# Redesigning an antibody against a Leptospira PF01883 domain protein

The target is a PF01883 domain protein from Leptospira interrogans.

Target sequence: MATIETIKIQRELTKIKHPELKKDIVSLGMIGSLDIQEGETNILLKTPNQDRRIQIGLEAQIRQVLTKLEGIGKVKIKFEVDPKLVLDDSNKIPGVKM

Starting antibody Fv, with heavy and light chains each numbered sequentially: VH: QVQLQQPGTDLVKPGASVKLSCKASGYNFAYYWMHWVKQRPGQGLEWIGNILPADGKINQNEKFKNKATLTVDKSSSTAYMHLSSLTSEDSAVYYCAIDQNPERYWGQGTTLTVSS VL: DIVMTQSQKFMSTSVGDRVSVTCKASQNVLFFLAWYQQKPGQSPKALIYSISRRHSGVPDRFTGSGSGTDFTLTISDVQSEDLTEYFCEQIYSYPLTFGGGTKLEIK

Predicted starting complex, target first:
Amino acid sequence: MATIETIKIQRELTKIKHPELKKDIVSLGMIGSLDIQEGETNILLKTPNQDRRIQIGLEAQIRQVLTKLEGIGKVKIKFEVDPKLVLDDSNKIPGVKM
Amino acid sequence: QVQLQQPGTDLVKPGASVKLSCKASGYNFAYYWMHWVKQRPGQGLEWIGNILPADGKINQNEKFKNKATLTVDKSSSTAYMHLSSLTSEDSAVYYCAIDQNPERYWGQGTTLTVSS
Amino acid sequence: DIVMTQSQKFMSTSVGDRVSVTCKASQNVLFFLAWYQQKPGQSPKALIYSISRRHSGVPDRFTGSGSGTDFTLTISDVQSEDLTEYFCEQIYSYPLTFGGGTKLEIK
């Protein structure tokens, strides 16, 4: 559910590229939830598997871009394995049938 | 809780091969990378490689390309490392490990001795 | 390959002291730096990840610092159980590599 503050956070998250892919984490479908409360922003990220290097890298980048936002508060980041998530290095073409 | 069970010792002759095992429990084996690490007495740790059981993807240290082969058996939640053409330089403790971010969990290690 | 160098193999210290273990990377590894403790006959134990973040259950006397290529694990108020081996690991790129280790010994 998008709000004005949620939209600002999502816009900043689009600047973060997956460490091994060229697409940003929003376009890759990796944002599971954003929960904004007074003094606290909770972010759930989804990954297809548990890769420590990827998760540590994403956490660091998310903190770097979000701590600059006024009113962001404390940033909490969690990761959840979602085996159904498919990460694709290429530009996706929408499922347009001819 | 995460448990990685490894045999404690294995004694083999030079020139032979050995298949080291790591039986996992307490987590979803398929979706966590399994790492293998070598530690020779009085020396540091060397990362051999890792494998993702779900699809068999492997990242491997080039130094071990012709020495170690990583496999898994998902039905038994067991990872394997096959070491070939053994020499005394292969005598070491071999660990399996997984990451459950931010933690790394290690097996207790298998002490491999290659001796005539 | 990224070489992780711990220039001191052995360091002498006393209970209650402050000691710093250093680790140098051959290239920038960003935040991808971890520290481990290993007691004789045991598997490694994770202490620090992302340069300075302590794992759960790790005492506050262990602190990590540094950036880029130069990293430090500092142990304040050294306890007798801390007199063991410490090594760093980079997870920035494959192959993952470890420092050679630093053993803390009683003075």

All structures and shifts in binding described here come from computation, not experiment.

1. Q: Heavy Y32 rests against target Q50, and light I91 against target R52 and R53. What happens with Y to S at heavy position 32 and I to M at light position 91?

A: The result is expected to be a stronger binder and becomes the working design. Heavy S32 only grazes Q50, while light M91 reaches target I56 and hydrogen-bonds to R53 through its backbone. Salt bridges from heavy D99 and light E89 to R52 disappear. Flexible methionine may suit the hydrophobic I56, though neither change is tested alone.

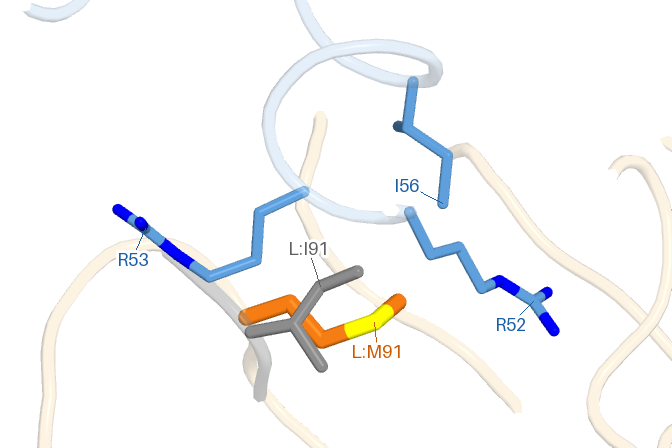
I to M at light position 91 beside target R52, R53 and I56, with the old side chain gray, the new one orange and the target blue. These views use one predicted model apiece and draw its polar contacts as dashes; a bond that most other predictions lack is treated as absent in the text.

2. Q: Heavy E103 has no steady contact with the target. What does E to T at position 103 do?

A: A stronger binder is expected, so the change is kept. Heavy T103 merely brushes target R52, but its surroundings shift. Heavy W33 gains a backbone hydrogen bond with target Q50, heavy P102 gains one to R52, and heavy D99 meets target D51, while heavy N101 stops leaning on target Q55. The benefit probably comes indirectly, from how CDR-H3 settles.

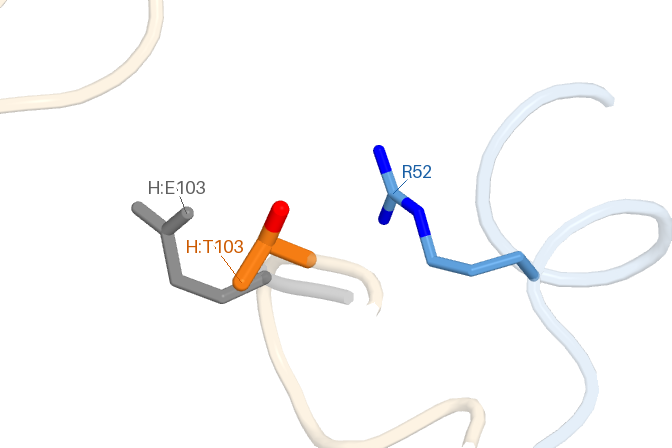
E to T at heavy position 103, near target R52.

3. Q: Heavy Q100 grazes target Q50, heavy P102 bonds to target R52 through its backbone, and light F32 touches target I56, G57 and M98. What about Q to L at heavy position 100, P to A at heavy position 102 and F to Y at light position 32?

A: This trio is expected to make a stronger binder, and all three join the working design. Heavy L100 sits against Q50, and heavy N101 hydrogen-bonds to it. Heavy A102 adds a backbone bond to target Q55 and touches target F79, while light Y32 keeps G57 and M98. Replacing proline frees a backbone NH, which may help, but the credit cannot be divided.

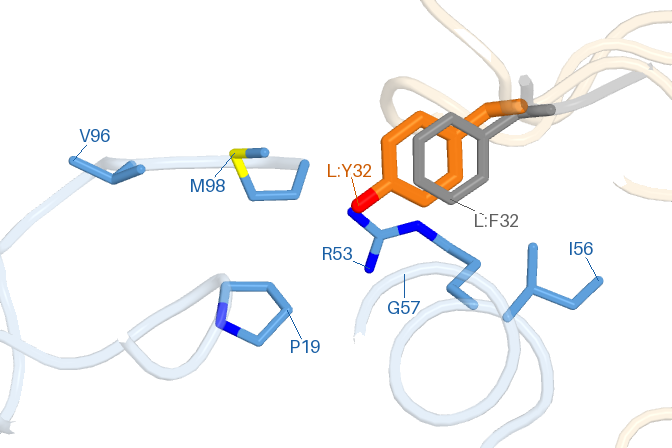
F to Y at light position 32, with target residues including I56, G57 and M98.

4. Q: Heavy D99 lies against target D51 and R52, hydrogen-bonding to the R52 backbone. Light Y92 touches target M98 and makes a backbone bond to target R53. How do D to E at heavy position 99 and Y to L at light position 92 fare?

A: The pair is expected to give a much weaker binder and is dropped. Heavy E99 still touches R52 but loses the hydrogen bond, light L92 loses M98, and the backbone bond between heavy W33 and target Q50 goes. Glutamate may be too long here, or the aromatic ring may be missed.

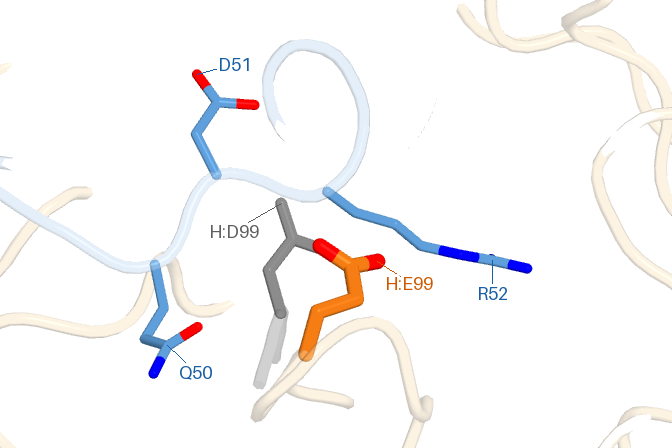
D to E at heavy position 99, beside target Q50, D51 and R52.

5. Q: Neither light L30 nor light I51 steadily touches the target. What follows from L to D at position 30 and I to V at position 51?

A: We expect a much weaker binder, and the working design stands. Neither new residue touches the target either, so the contacts offer no explanation.

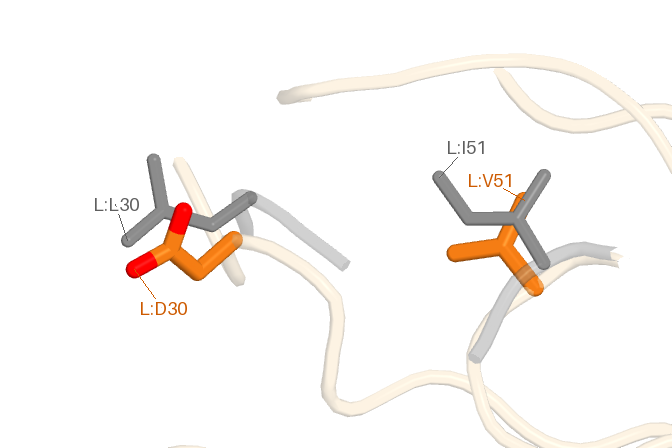
L to D at light position 30 and I to V at light position 51, with no target residue close enough to draw.

6. Q: And I to V at light position 51 alone, again starting from an isoleucine with no steady target contact?

A: Predicted binding is essentially unchanged, and the valine, also out of contact, is not adopted. This points to light D30, alone or in combination, as the problem in step 5. A charge there might unsettle CDR-L1, whose next two residues meet the target.

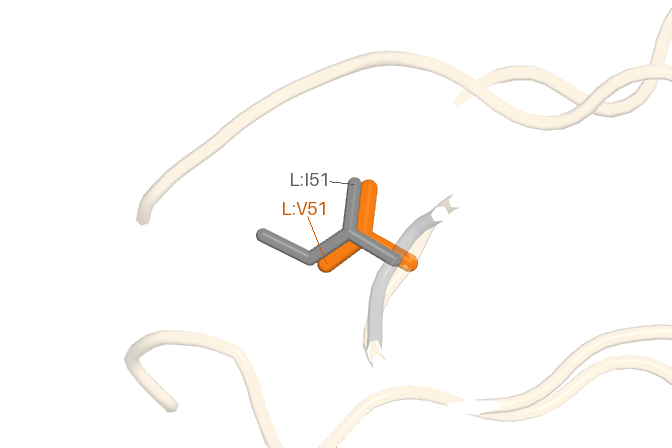
I to V at light position 51, with no target residue close enough to draw.

7. Q: Heavy T103 brushes target R52, and light Y94 rests on target R53. What comes of T to R at heavy position 103 with Y to W at light position 94?

A: This variant is expected to be a weaker binder and is set aside. Both new residues keep the old contacts, but heavy W33 loses its backbone bond with target Q50, and heavy D99 leaves target D51. Extra bulk or positive charge near the target's arginines may nudge the interface out of place.

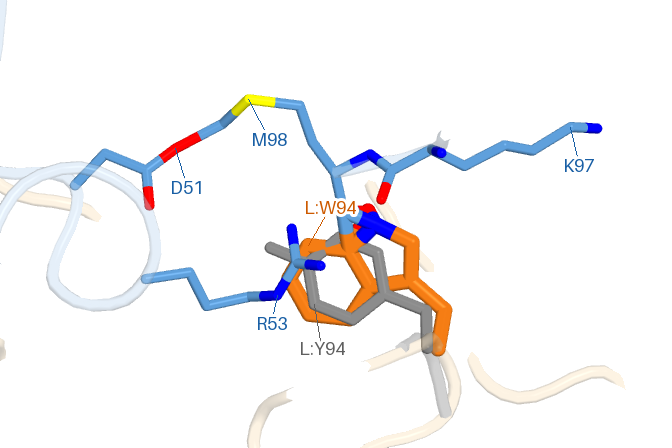
Y to W at light position 94, with target D51, R53, K97 and M98.

8. Q: Heavy R104 lies against target R52 despite their like charges, and light Y32 covers target G57 and M98. What about R to K at heavy position 104 and Y to R at light position 32?

A: A much weaker binder is expected, and neither change stays. The complex cannot be placed reliably, so new contacts are unknown. Trading a ring for a positive charge near an arginine-bearing helix is a plausible cause, though the lysine may contribute.

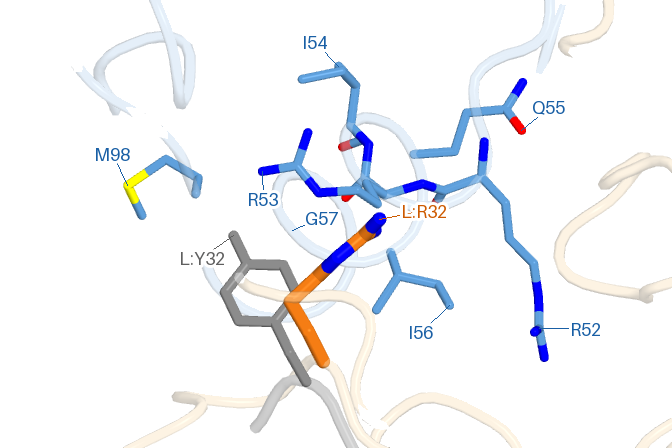
Y to R at light position 32, overlaid on the earlier pose, with target R52 through G57 and M98.

9. Q: Heavy L100 sits against target Q50. What does L to F at position 100 do?

A: The variant is expected to be about an equal binder, so leucine stays. Heavy F100 touches the same Q50, suggesting room for a ring but nothing more for it to reach.

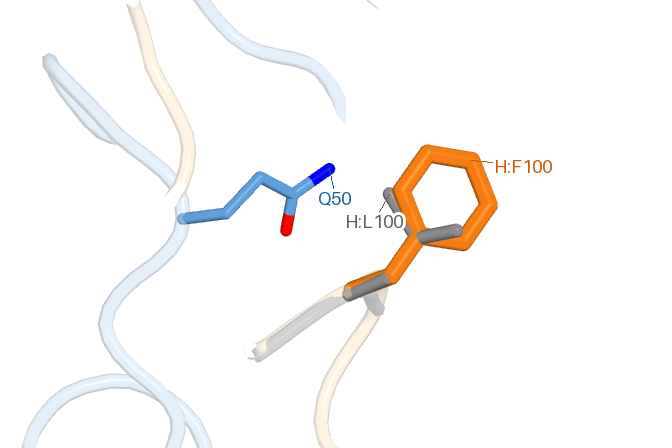
L to F at heavy position 100, beside target Q50.

10. Q: Heavy T103 only skims target R52. What happens with T to E at position 103, restoring the starting residue?

A: Expected binding holds about level, and threonine is retained. Heavy E103 also just skims R52. The advantage seen in step 2 therefore seems to depend on context, perhaps because the step 3 changes now hold the loop in place.

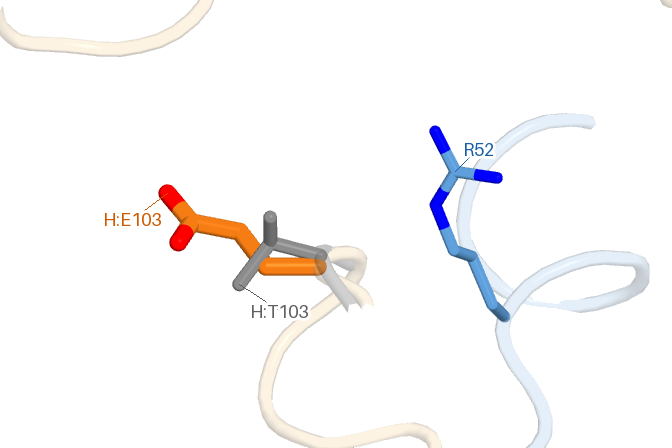
T to E at heavy position 103, near target R52.

11. Q: Light S50 grazes target I56 and A60, and light S93 grazes target M98. How do S to P at position 50 and S to E at position 93 turn out?

A: Together they are expected to yield a much weaker binder, and both are discarded. No dependable binding geometry emerges. Proline might distort CDR-L2 beside light Y49, which meets the target helix, but the glutamate cannot be ruled out.

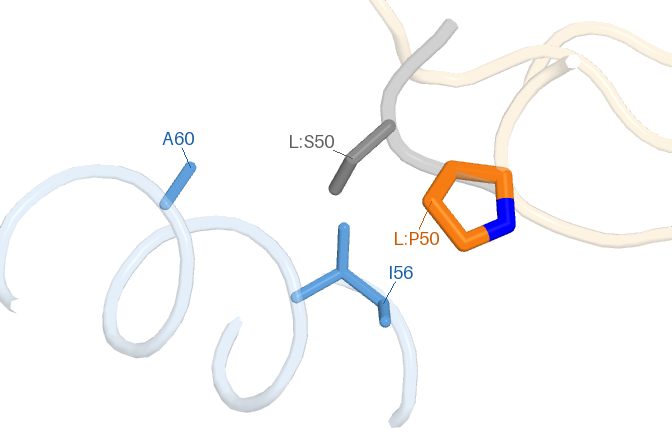
S to P at light position 50, near target I56 and A60.

12. Q: Heavy K57 makes no lasting contact with the target. What is the effect of K to W at position 57?

A: This single change is expected to produce a much weaker binder, so lysine stays. The modelled placement becomes uncertain, and contacts do not explain why. A bulky ring might disturb CDR-H2 or crowd the target's approach.

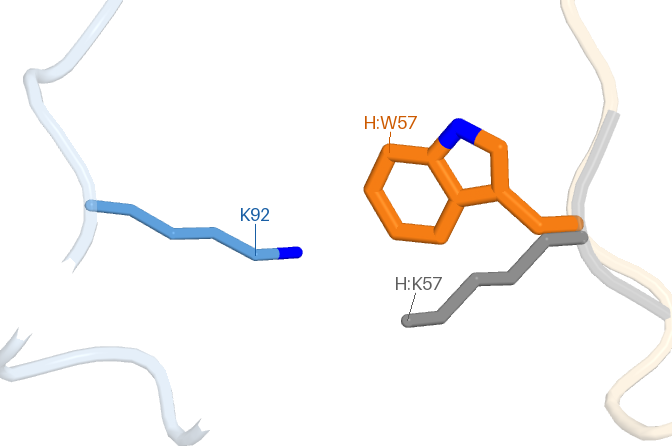
K to W at heavy position 57, overlaid on the earlier pose, with target K92.

13. Q: Heavy Y31 lies across target N49, V81 and P83 and shares a backbone bond with target Q50, which heavy S32 also touches. What about Y to I at position 31 and S to G at position 32?

A: The expectation is a much weaker binder, leaving the working design as it is. Heavy I31 keeps the backbone bond but loses P83, and heavy G32 only grazes Q50. Heavy W33 loses its own bond with Q50. Isoleucine may cover too little surface, or glycine may loosen the loop.

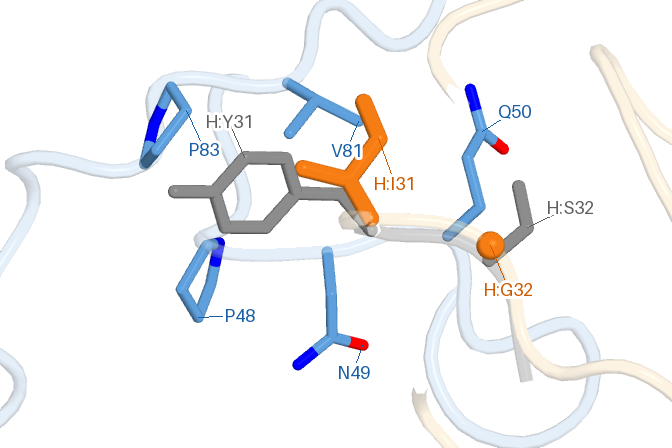
Y to I at heavy position 31 and S to G at heavy position 32, with target N49, Q50, V81 and P83.

14. Q: Heavy Y31 and S32 again start against the target's N49, Q50, V81 and P83 patch, while light F31 touches target A60. What follows from Y to W at heavy position 31, S to R at heavy position 32 and F to M at light position 31?

A: The combination is expected to be a much weaker binder and is not kept. Its position on the target is too uncertain to read contacts from. Enlarging adjacent CDR-H1 residues could crowd the patch, but no change can be singled out.

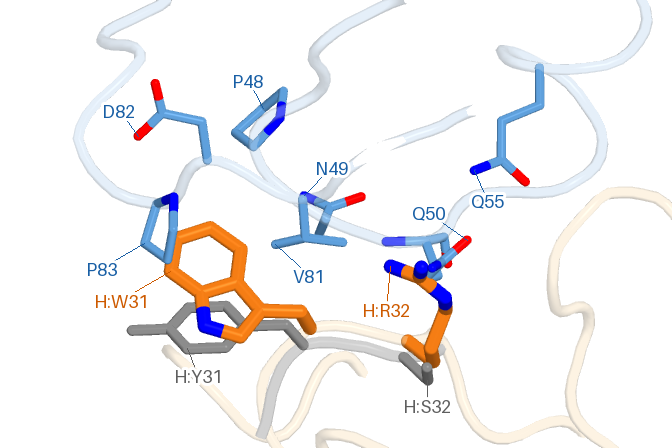
Y to W at heavy position 31 and S to R at heavy position 32, overlaid on the earlier pose, with target residues including N49, Q50, V81 and P83.

15. Q: Heavy S32 touches target Q50. What does S to D at position 32 do by itself?

A: A much weaker binder is expected, and serine remains. Heavy D32 still touches Q50, but as in step 13, heavy W33 loses its backbone bond there, and heavy D99 trades its contact with target D51 for a salt bridge to target R52. The added negative charge may upset this region, and the new salt bridge apparently cannot compensate.

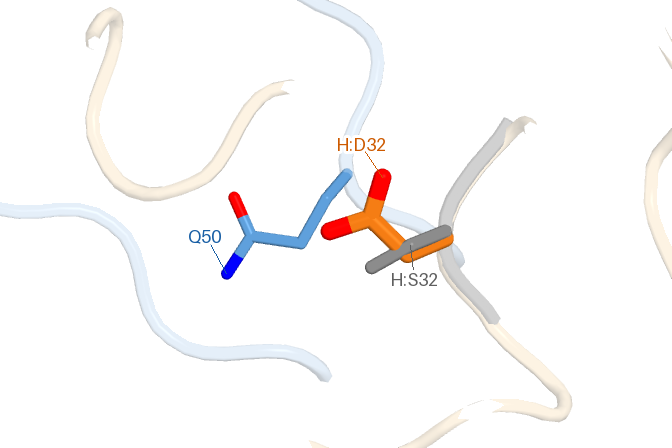
S to D at heavy position 32, beside target Q50.

16. Q: Light S93 just brushes target M98. How does S to Y at position 93 fare?

A: It is expected to be neither a stronger nor a weaker binder, so serine stays. Light Y93 finds no steady contact, suggesting that the ring points away from the interface.

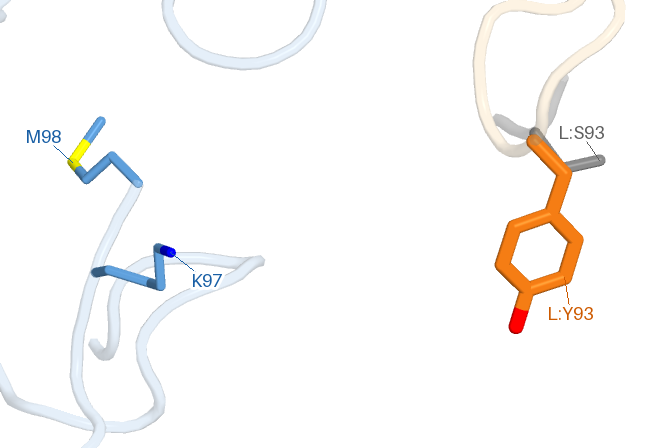
S to Y at light position 93, near target K97 and M98.

17. Q: Heavy L100 touches target Q50, heavy A102 touches target F79 and makes backbone bonds to target R52 and Q55, and light Y32 covers target G57 and M98. What about L to Q at heavy position 100, A to L at heavy position 102 and Y to F at light position 32?

A: These are expected to make a much weaker binder, and none is adopted. Heavy Q100 still meets Q50, heavy L102 also presses against Q55 and target I56, and light F32 swaps M98 for target R53 and I56. The bond between heavy W33 and Q50 disappears again. Leucine at 102 may wedge the partners apart, though undoing two changes from step 3 could also be responsible.

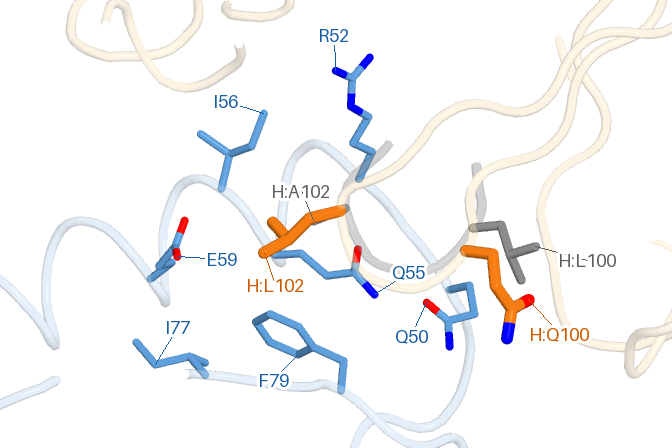
A to L at heavy position 102 and L to Q at heavy position 100, with target residues including Q50, Q55, I56 and F79.

18. Q: Heavy Y31 spans target N49, V81 and P83 and bonds to the Q50 backbone, while light F31 touches target A60. What comes of Y to S at heavy position 31 and F to Y at light position 31?

A: The variant is expected to be a much weaker binder and is passed over. The antibody docks differently, with heavy S31 out of contact and light Y31 against target I56 and A60. Losing the heavy-chain ring probably removes an anchor, although the light-chain change may play a part.

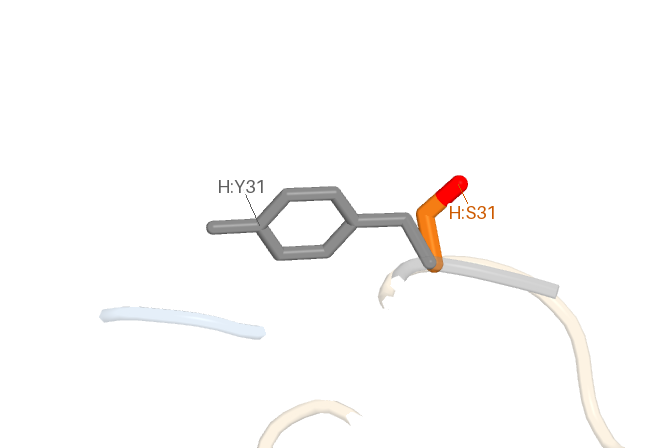
Y to S at heavy position 31, with the earlier binder overlaid on the variant's pose and no target residue close enough to draw.

The best design overall is the working design from step 3, carrying heavy S32, L100, A102 and T103 with light Y32 and M91. It is expected to be a much stronger binder than the start, and its interface is predicted with confidence.

Final sequence: VH: QVQLQQPGTDLVKPGASVKLSCKASGYNFAYSWMHWVKQRPGQGLEWIGNILPADGKINQNEKFKNKATLTVDKSSSTAYMHLSSLTSEDSAVYYCAIDLNATRYWGQGTTLTVSS VL: DIVMTQSQKFMSTSVGDRVSVTCKASQNVLFYLAWYQQKPGQSPKALIYSISRRHSGVPDRFTGSGSGTDFTLTISDVQSEDLTEYFCEQMYSYPLTFGGGTKLEIK

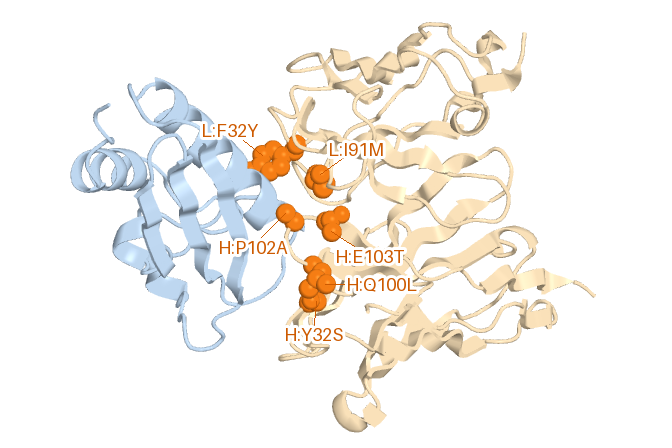
The whole final complex, with the target pale blue, the binder pale orange and side chains that differ from the start as orange spheres.

So what does this target want? Along its N49 to D51 loop, the predictions favor tyrosine at heavy 31, reaching target V81 and P83, and a small neutral serine at heavy 32. Heavy W33 bonds to the target's Q50 backbone, a link that several predicted weaker binders lose. Leucine or phenylalanine suits heavy 100, and small alanine at heavy 102 fits beside target F79 while its backbone bonds to the helix.

Target R52 is the hub, met by the short aspartate at heavy 99, a salt bridge from light E89, and hydrogen bonds from light Y36 and H55, though those light residues were never varied. Along the helix and target M98, the favored design uses flexible methionine at light 91 and aromatic rings at light 31, 32, 49, 92 and 94, while light R53 pairs with target E59.

The predictions argue against aspartate at heavy 32 and tryptophan at heavy 57, and probably against aspartate at light 30, so even positions without steady contacts need care. Less certainly, since the changes came in groups, they discourage replacing heavy Y31, lengthening heavy D99, enlarging heavy A102, or putting arginine at light 32 or proline at light 50. Here, preserving the loop's backbone hydrogen bonds appears to matter more than adding a salt bridge or extra bulk.